The target is a LexA repressor DNA-binding domain-containing protein from Bacteria candidate phyla, with sequence: MKQQTNKNNYWNEPIMKDGLLVEISPVDWQTLTALAAYINEQGKCSPSLEDLCAVLGLADIASVSKRLSKLEKKTFEGLPVVTINRSKKLNNKGVWVYSNNKYQLHPAILTIFSLSLARKSHQTSRGD
The starting binder is a nanobody, and both chains are numbered sequentially: EVQLVESGGGLVQAGGSLRLSCVASGITLSGNWNAWYRQPPGNERDWVATINEDSIEYADSVKGRFTVSRDNAKNTLYLQMNSLEPEDTATYYCWDYRYMIWGQGTLVTVSS

Folding the sequences together gives this model.
């Protein structure tokens, strides 16, 4: 039994609904795109701030942190656009240091990048 | 085993009410965001409502008619649907943001 899809044939319904592009600024989209580049198959990622800084072309990690802090306050459909789990661990010298942040993206954002990425990881496994 | 199981769907006349349940196992709902989505026949999933410890939000199309709630002791998410309209016909899914999982869905049919 086949289910009928959206007749308008637009590639991403969340973008068409509720003005997602109006809610999320161009800078926010750049930041989300950078995070999406590290997304695993479970929709989570843990790049370092330095990794994000390099991908975004920013001068320092404080600029990345400021972008992330503003982004995590935004919601779409009542869900956070991104959640950021910040954790510390005790290093070998007994000093608390931060681990890489653990990020999780909104399901609508994941859908946008999944469609763009042409889902197919199980097709190519890249024989590397 | 981690899963969400929706129930309570069925056939109802326009103007009627239904209460949906979503029982979580293998995960804890509290301290997290949970949502209801629905998929009308032949259409994509639409957002219905979201709940966390601090706030509840509704789609404009259901505001005032639907109420989401969560019983943390029973690890269950609810959706009370009143004043149902034929446009509310859909398969309803619950979503857990932390674990990024869906349930199997429960069908609601509203006849005029």
């Amino acid at each position: 039994m086949k289910q009928q899809t959206n007749k308008n044939n637009y590639w991403n319904e969340p973008i068409m609904k509720d003005g997602l592009l109006v809610e999320i600024s161009p800078v926010d989209w750049q930041t989300l795109t950078a995070l999406a580049a590290y997304i695993n198959e479970q929709g989570k990622c843990s790049p370092s701030l330095e990794d994000l800084c390099a991908v975004l072309g920013l001068a320092d990690i404080a600029s990345v942190s400021k972008r992330l802090s503003k982004l995590e306050k935004k919601t779409f459909e009542g869900l956070p656009v991104v959640t950021i789990n910040r954790s510390k661990k005790l290093n070998n010298k007994g000093v608390w240091v931060y681990s890489n942040n653990k990020y999780q993206l909104h399901p609508a954002i994941l859908t946008i990048f999944s469609l763009s990425l042409a889902r197919k990881s199980h097709q190519t496994s890249r024989g590397d | 085993e981690v899963q969400l199981v929706e129930s309570g769907g069925g056939l109802v006349q326009a103007g009627g009410s239904l209460r949906l349940s979503c029982v979580a196992s293998g995960i804890t709902l509290s301290g997290n965001w949970n949502a209801w989505y629905r998929q009308p026949p032949g259409n994509e999933r639409d957002w219905v409502a979201t709940i966390n410890e601090d706030s509840i939000e509704y789609a404009d199309s259901v505001k005032g008619r639907f109420t989401v709630s969560r019983d943390n002791a029973k690890n269950t998410l609810y959706l009370q649907m009143n004043s149902l309209e034929p446009e509310d016909t859909a398969t309803y899914y619950c979503w857990d943001y932390r674990y990024m999982i869906w349930g199997q869905g429960t069908l609601v049919t509203v006849s005029s």
Nothing here has been measured in a lab: the structures are computed, and each effect is called from how a structure prediction model scores the interface.

What happens in step 1 if the binder takes four mutations at once: T to P at position 50, E to Y at 57, Y to W at 97 and R to Q at 98?

Prediction: the set is predicted to be harmful, so the starting design remains the running best. The binder's Y97 is central there. It packs on target residues L79, P80, T83, L105, H106 and P107, and its side chain hydrogen-bonds to the backbone of P80 and H106. W is bulkier and lacks the hydroxyl, which may cost some of this. The model finds no reliable placement for the variant, and the four effects can't be separated.

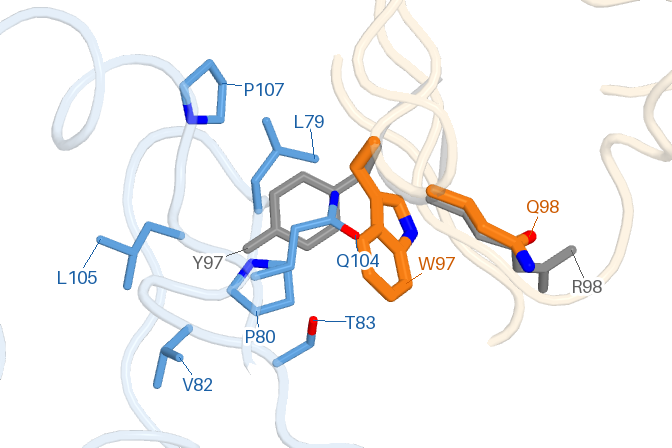
Close-up of Y97W and R98Q in orange over the old side chains in gray, with target residues including L79, P80, T83 and Q104 in blue. These views use one predicted model apiece and draw its polar contacts as dashes; some don't hold up in repeat predictions, and the text doesn't count them.

In step 2, how does the starting design respond to N to S at position 52, Y to N at 97, R to Q at 98 and M to R at 100?

Prediction: very harmful, and nothing is carried forward. Binder residue N52 has no steady contact to lose and R98 only grazes K44 and Q104, but Y97 and M100 both pack on the target, M100 against Q104 and L110. Replacing an aromatic ring with a small polar group, and a nonpolar chain with a charged one, probably weakens that packing. Which change matters most is unknown.

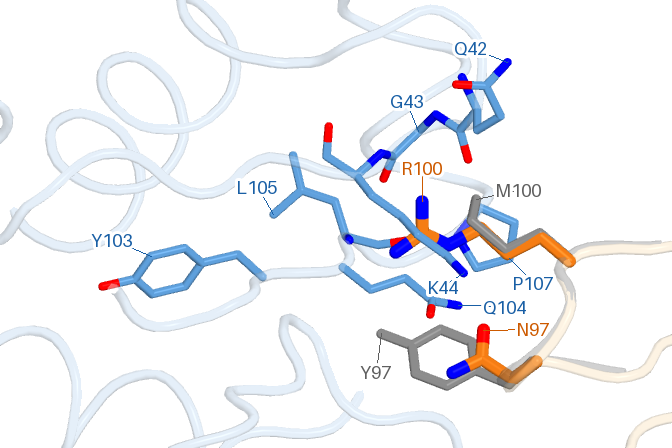
Close-up of Y97N and M100R, with target residues including K44, Q104, L105 and P107.

What if step 3 brings W to L at position 33, W to I at 95, Y to M at 97 and M to Q at 100?

Prediction: this combination is also predicted to be very harmful, and the running best stands. Three aromatic residues go at once. In the running best, W33 packs on the target's L79, P80 and T83, W95 on P107, and Y97 across both areas. Aliphatic side chains are still nonpolar but have no ring to lay against the prolines, a plausible reason for the loss, though the mutations are not tested apart.

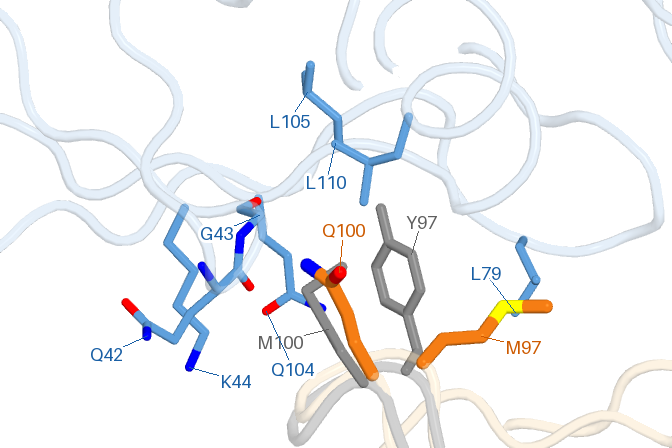
Close-up of Y97M and M100Q, with target residues including L79, Q104, L105 and L110.

Step 4 changes a single residue, M to H at position 100. Does the binder tolerate it?

Prediction: the mutation is predicted to be harmful, and M100 is kept. Because it is made alone, the effect belongs to this position. M100 packs on the target's Q104 and L110; histidine is more polar, so it may be a poorer partner for L110. The model gives no dependable pose from which to read new contacts.

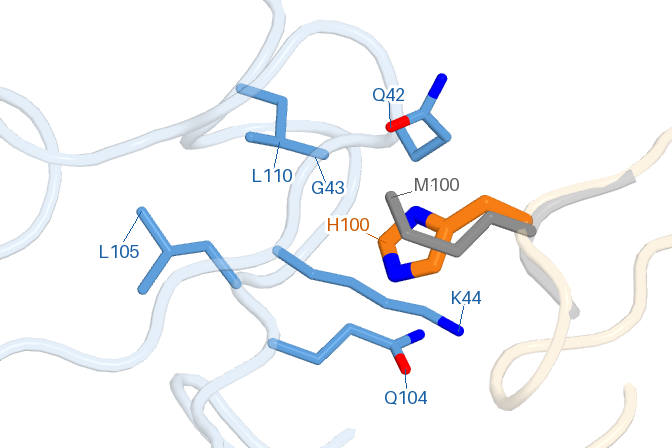
Close-up of M100H, with target residues including K44, Q104, L105 and L110.

In step 5, the mutations are E to F at position 57, W to D at 95, Y to H at 97 and R to S at 98. What is their joint effect?

Prediction: together they are very harmful by the model's reckoning, and the running best is unchanged. E57 packs on the target's G78, while W95 packs on P107. Putting a negatively charged D where a large ring met a proline is a likely contributor, but the shared result says nothing certain about H97 or the others.

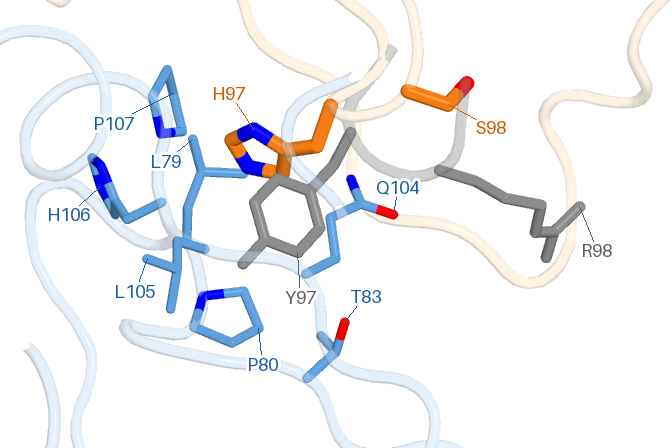
Close-up of Y97H and R98S, with target residues including L79, P80, T83 and Q104.

Step 6 returns to position 100 with M to F alone. Is a nonpolar ring acceptable there?

Prediction: on this background it is predicted to be harmful, so M100 stays. Polarity is not an obvious explanation this time, since both side chains are nonpolar. M100 packs on Q104 and L110 of the target, yet without a trustworthy pose for F100 the contacts don't explain the loss.

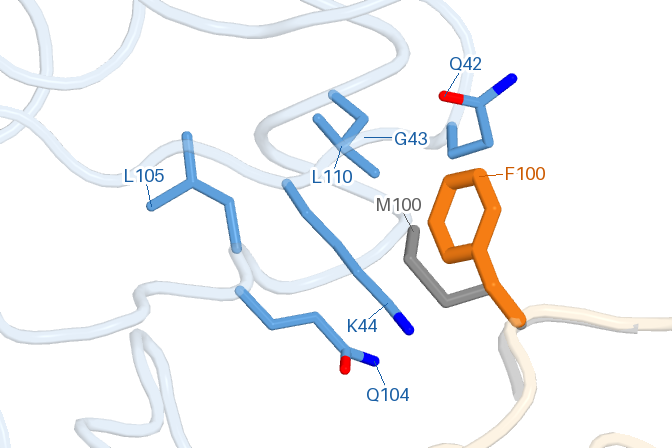
Close-up of M100F, with target residues including K44, Q104, L105 and L110.

What does step 7 do with four conservative-looking mutations: E to D at position 57, Y to F at 97, R to K at 98 and M to Y at 100?

Prediction: similar chemistry doesn't rescue them; the set is predicted to be harmful and is dropped. F97 keeps the ring of Y97 but not the hydroxyl, so the side-chain hydrogen bonds to the backbone of the target's P80 and H106 can't form. That may contribute, alongside three other changes whose shares are unknown.

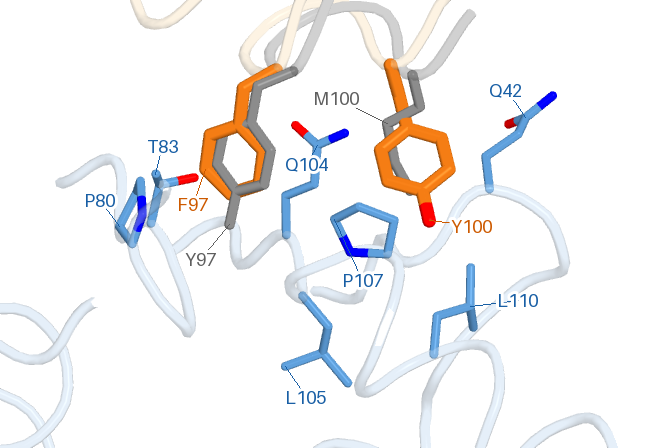
Close-up of Y97F and M100Y, with target residues including P80, T83, Q104 and L110.

How does the running best take step 8, with W to V at position 33, Y to R at 97, R to T at 98 and M to A at 100?

Prediction: very harmful, and the starting design is still the one to beat. V33 and A100 are much smaller than the residues that pack on L79 and P80 and on L110 of the target, while R97 brings a positive charge to a largely nonpolar contact. Less buried nonpolar surface is a reasonable inference, but no single mutation can be blamed.

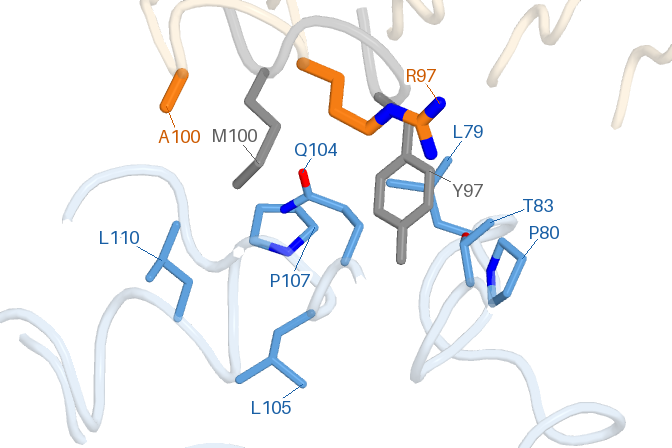
Close-up of Y97R and M100A, with target residues including L79, P80, Q104 and L110.

And step 9, which combines T to V at position 50, E to T at 57, Y to Q at 97 and M to F at 100?

Prediction: this set, too, is predicted to be very harmful and is left behind. The side chain of T50 hydrogen-bonds to the backbone of the target's E77 and packs on G78 and L79. V has a similar size but no hydroxyl, so that bond is lost. Q97 also gives up an aromatic ring, and the result can't be divided between them.

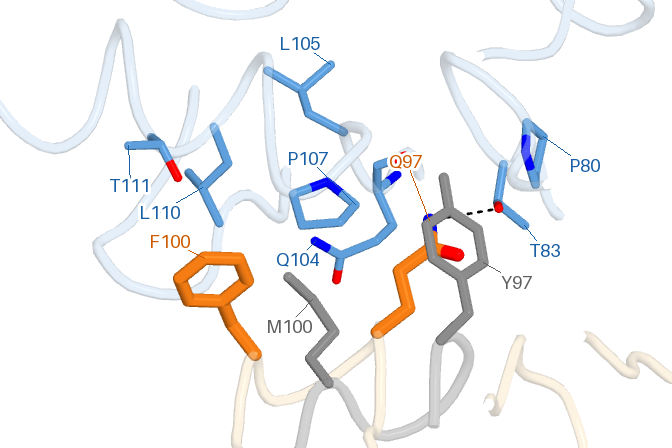
Close-up of Y97Q and M100F, with target residues including P80, T83, Q104 and L110.

In step 10 the only mutation is W to Y at position 33. Does the smaller aromatic residue serve as well?

Prediction: it is predicted to be harmless, with no real gain, so W33 remains in the running best. Y33 still packs on the target's L79 and P80 but no longer on T83. As the pose shifts, binder residue D46 loses its salt bridge with K17, while Y97 gains a hydrogen bond to T83. Keeping a ring against L79 and P80 may be what makes the swap tolerable.

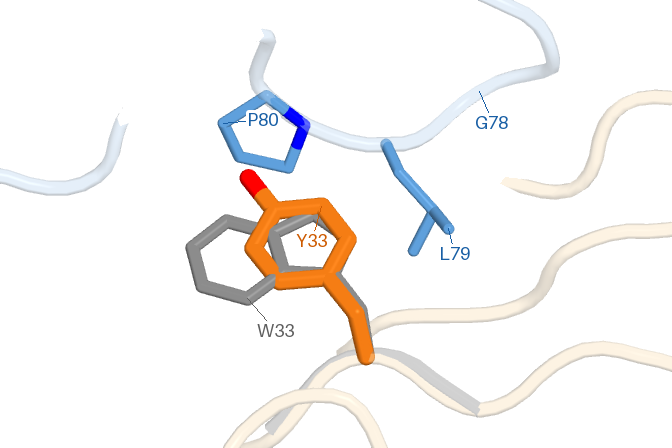
Close-up of W33Y, with the target's G78, L79 and P80.

What follows in step 11 from S to G at position 30, E to Y at 57, R to K at 98 and M to R at 100?

Prediction: the group comes out neither helpful nor harmful, and it is not carried forward. The binder sits differently here. Y57 packs on the target's L79 and P80 instead of G78, and R100 leaves Q104 and L110 to pack on Y10 and T111, its side chain hydrogen-bonding to the backbone of T111. New contacts may offset lost ones, but with a different pose this says little about the original site.

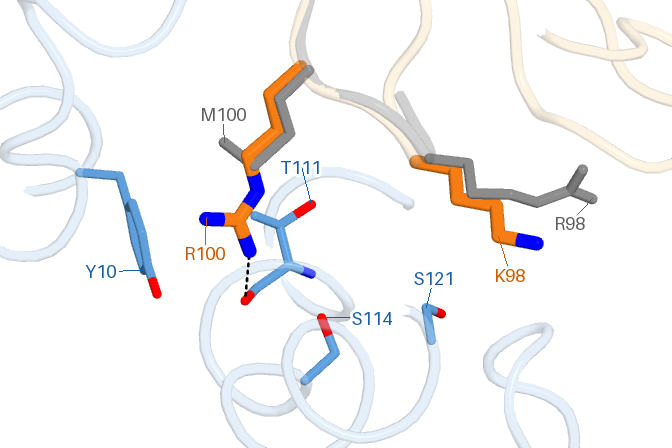
Close-up of M100R and R98K, with the target's Y10, T111, S114 and S121.

Step 12 makes one mutation, Y to H at position 97. What does it do alone?

Prediction: it is predicted to be helpful, and H97 enters the running best. The new side chain packs on the target's L79 and P80 and hydrogen-bonds to T83, while the backbone bond from position 97 to Q104 survives. Contacts with L105, H106 and P107 go, but W95 now also packs on L79. Histidine is smaller than tyrosine yet still aromatic and able to hydrogen-bond, which may let the binder settle better. The loss seen when H97 came with W95D and others therefore need not be due to H97.

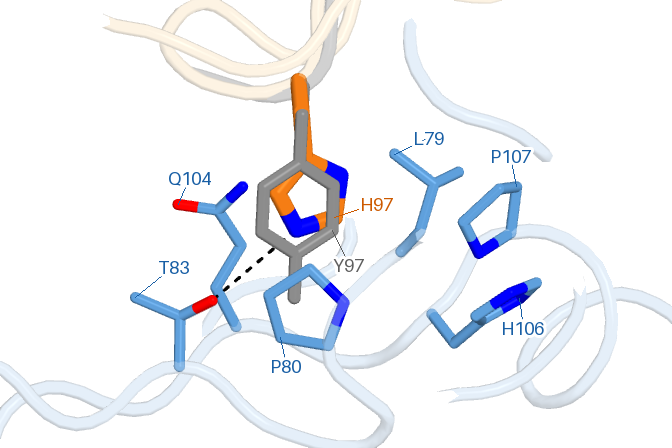
Close-up of Y97H, with target residues including L79, P80, T83 and Q104.

With H97 in place, what does step 13 bring through E to K at position 57, R to L at 98, Y to N at 99 and M to F at 100?

Prediction: as a set they are predicted to be helpful, and all four are carried forward. F100 keeps the packing of M100 on G43, K44 and Q104 of the target and adds L110, a sensible match for a nonpolar ring. K57 packs on G78, L98 only skims T83 and Q104, and N99 has no steady contact. M100F alone was harmful on the starting design, so its companions or the H97 background must matter.

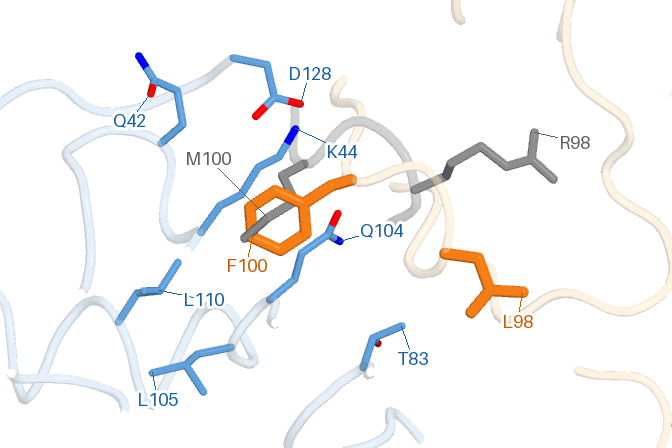
Close-up of M100F and R98L, with target residues including K44, T83, Q104 and L110.

Step 14 tries W to Y at position 33, H to Y at 97, L to K at 98 and F to W at 100. How does the running best fare?

Prediction: very harmful; none of the four is kept. H97 had been packing on the target's L79, P80 and H106, with its side chain bonded to the backbone of P80, and F100 reached L110. Both are replaced by larger aromatic residues, which may crowd the site. W33Y was harmless alone, so it is not the obvious culprit, but the set leaves this open.

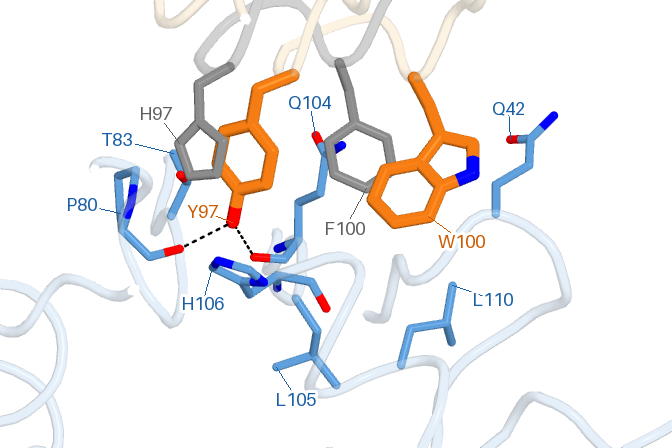
Close-up of H97Y and F100W, with target residues including P80, T83, Q104 and L110.

What about step 15, with S to E at position 30, W to Y at 33, N to L at 34 and E to D at 53?

Prediction: the four together are predicted to be helpful, and they join the running best. Only position 33 touches the target steadily, and Y33 packs on L79 and P80 just as W33 did. Positions 30, 34 and 53 have no steady contact before or after. The pose shifts, but the listed contacts of these residues don't explain the gain.

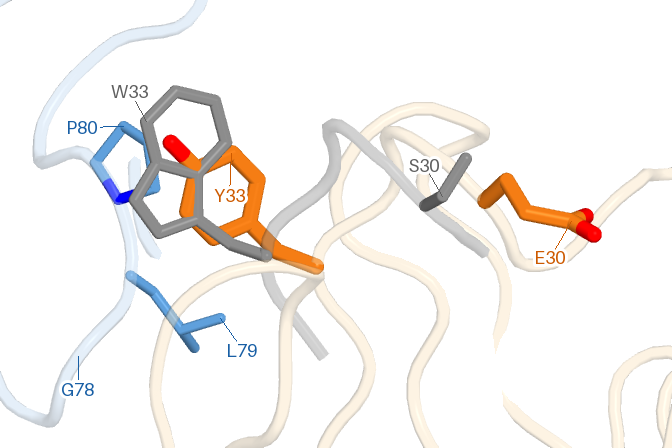
Close-up of W33Y and S30E, with the target's G78, L79 and P80.

In step 16, can the binder absorb Y to E at position 33, A to V at 35, T to R at 50 and F to Y at 100?

Prediction: the combination is predicted to be very harmful, and the running best keeps its residues. Y33 packs on the target's L79 and P80, A35 on L79, and T50 on G78 and L79. E33 would set a negative charge against nonpolar side chains, and R50 is far larger than T50. Either could hurt, though neither is isolated.

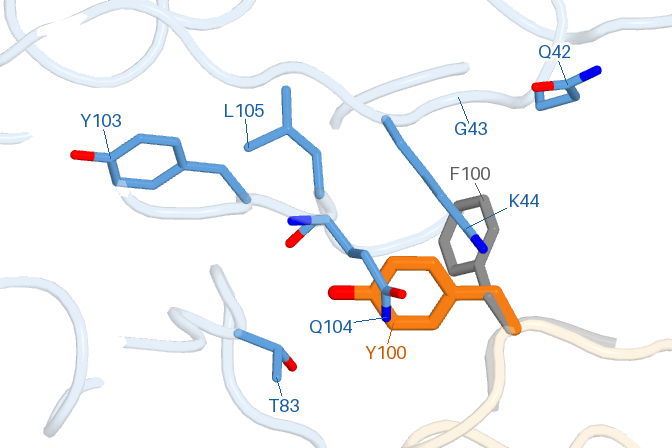
Close-up of F100Y, with target residues including K44, T83, Q104 and L105.

Step 17 replaces F with L at position 100 and nothing else. Is any nonpolar side chain enough?

Prediction: apparently not, as the mutation is predicted to be harmful and F100 stays. L100 still packs on G43, K44 and Q104 of the target but loses Q42, L105 and L110. Elsewhere, binder residue W102 lets go of P107, although Y37 gains a hydrogen bond to E77. The smaller side chain without a ring probably covers less of the surface.

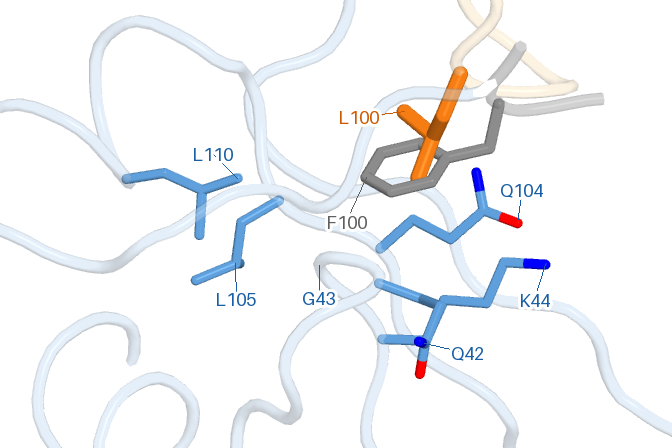
Close-up of F100L, with target residues including K44, Q104, L105 and L110.

What does step 18 show when A becomes F at position 35?

Prediction: a very harmful effect, from this one mutation, so A35 is retained. The small alanine packs on the target's L79. Phenylalanine is also nonpolar, so size is the likelier problem: there may be no room for a large ring. No reliable pose emerges to confirm it.

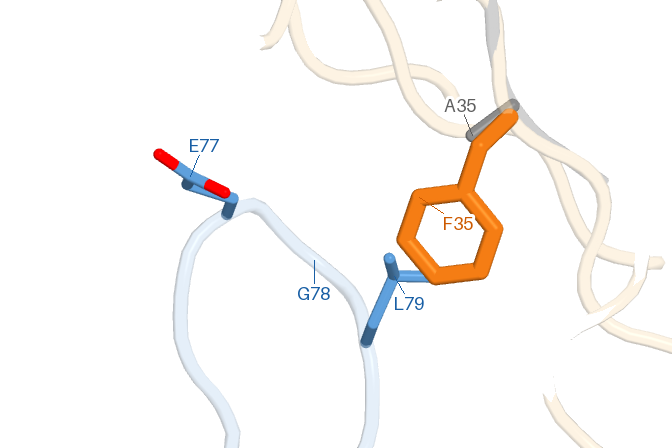
Close-up of A35F, with the target's E77, G78 and L79.

Which design leads overall? It is the one reached in step 15, predicted to be far better than the start, with moderate confidence in its modelled interface: EVQLVESGGGLVQAGGSLRLSCVASGITLEGNYLAWYRQPPGNERDWVATINDDSIKYADSVKGRFTVSRDNAKNTLYLQMNSLEPEDTATYYCWDHLNFIWGQGTLVTVSS

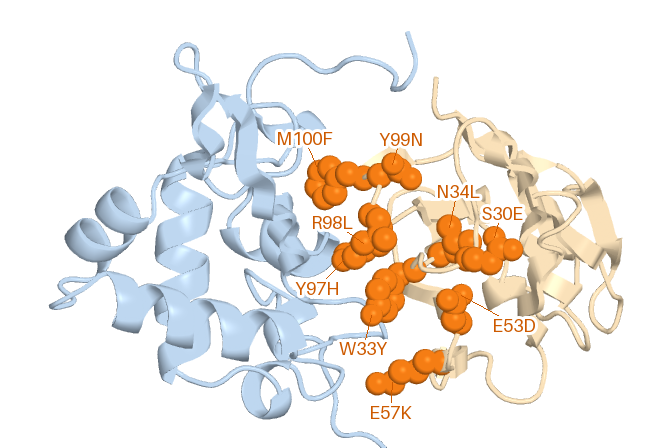
The whole complex, target in pale blue and binder in pale orange, with side chains that differ from the start as orange spheres.

What, then, does this target want from a binder?

Prediction: the model favors an aromatic and nonpolar surface over the target's L79, P80, P107 and L110, with a few well-placed hydrogen bonds. At position 97, H is the best-supported choice, since it helps alone; W, F, N, M, Q and R appear only in losing sets. Position 100 favors F once H97 and its companions are present, and L is weaker there, but F alone hurts the starting design, so context counts.

Position 33 favors a ring, W or Y, while L, V and E occur only in harmful groups. Position 35 should stay small. T50 is worth keeping for its bond to the backbone of E77, and W95 for its packing on P107, though their replacements were never tested alone. D46, which pairs with K17, and W47, which packs on E77, were never mutated, so their importance is only inferred. The predictions advise against placing charge against L79 and P80, forcing bulk in at position 35, or changing several contact residues at once.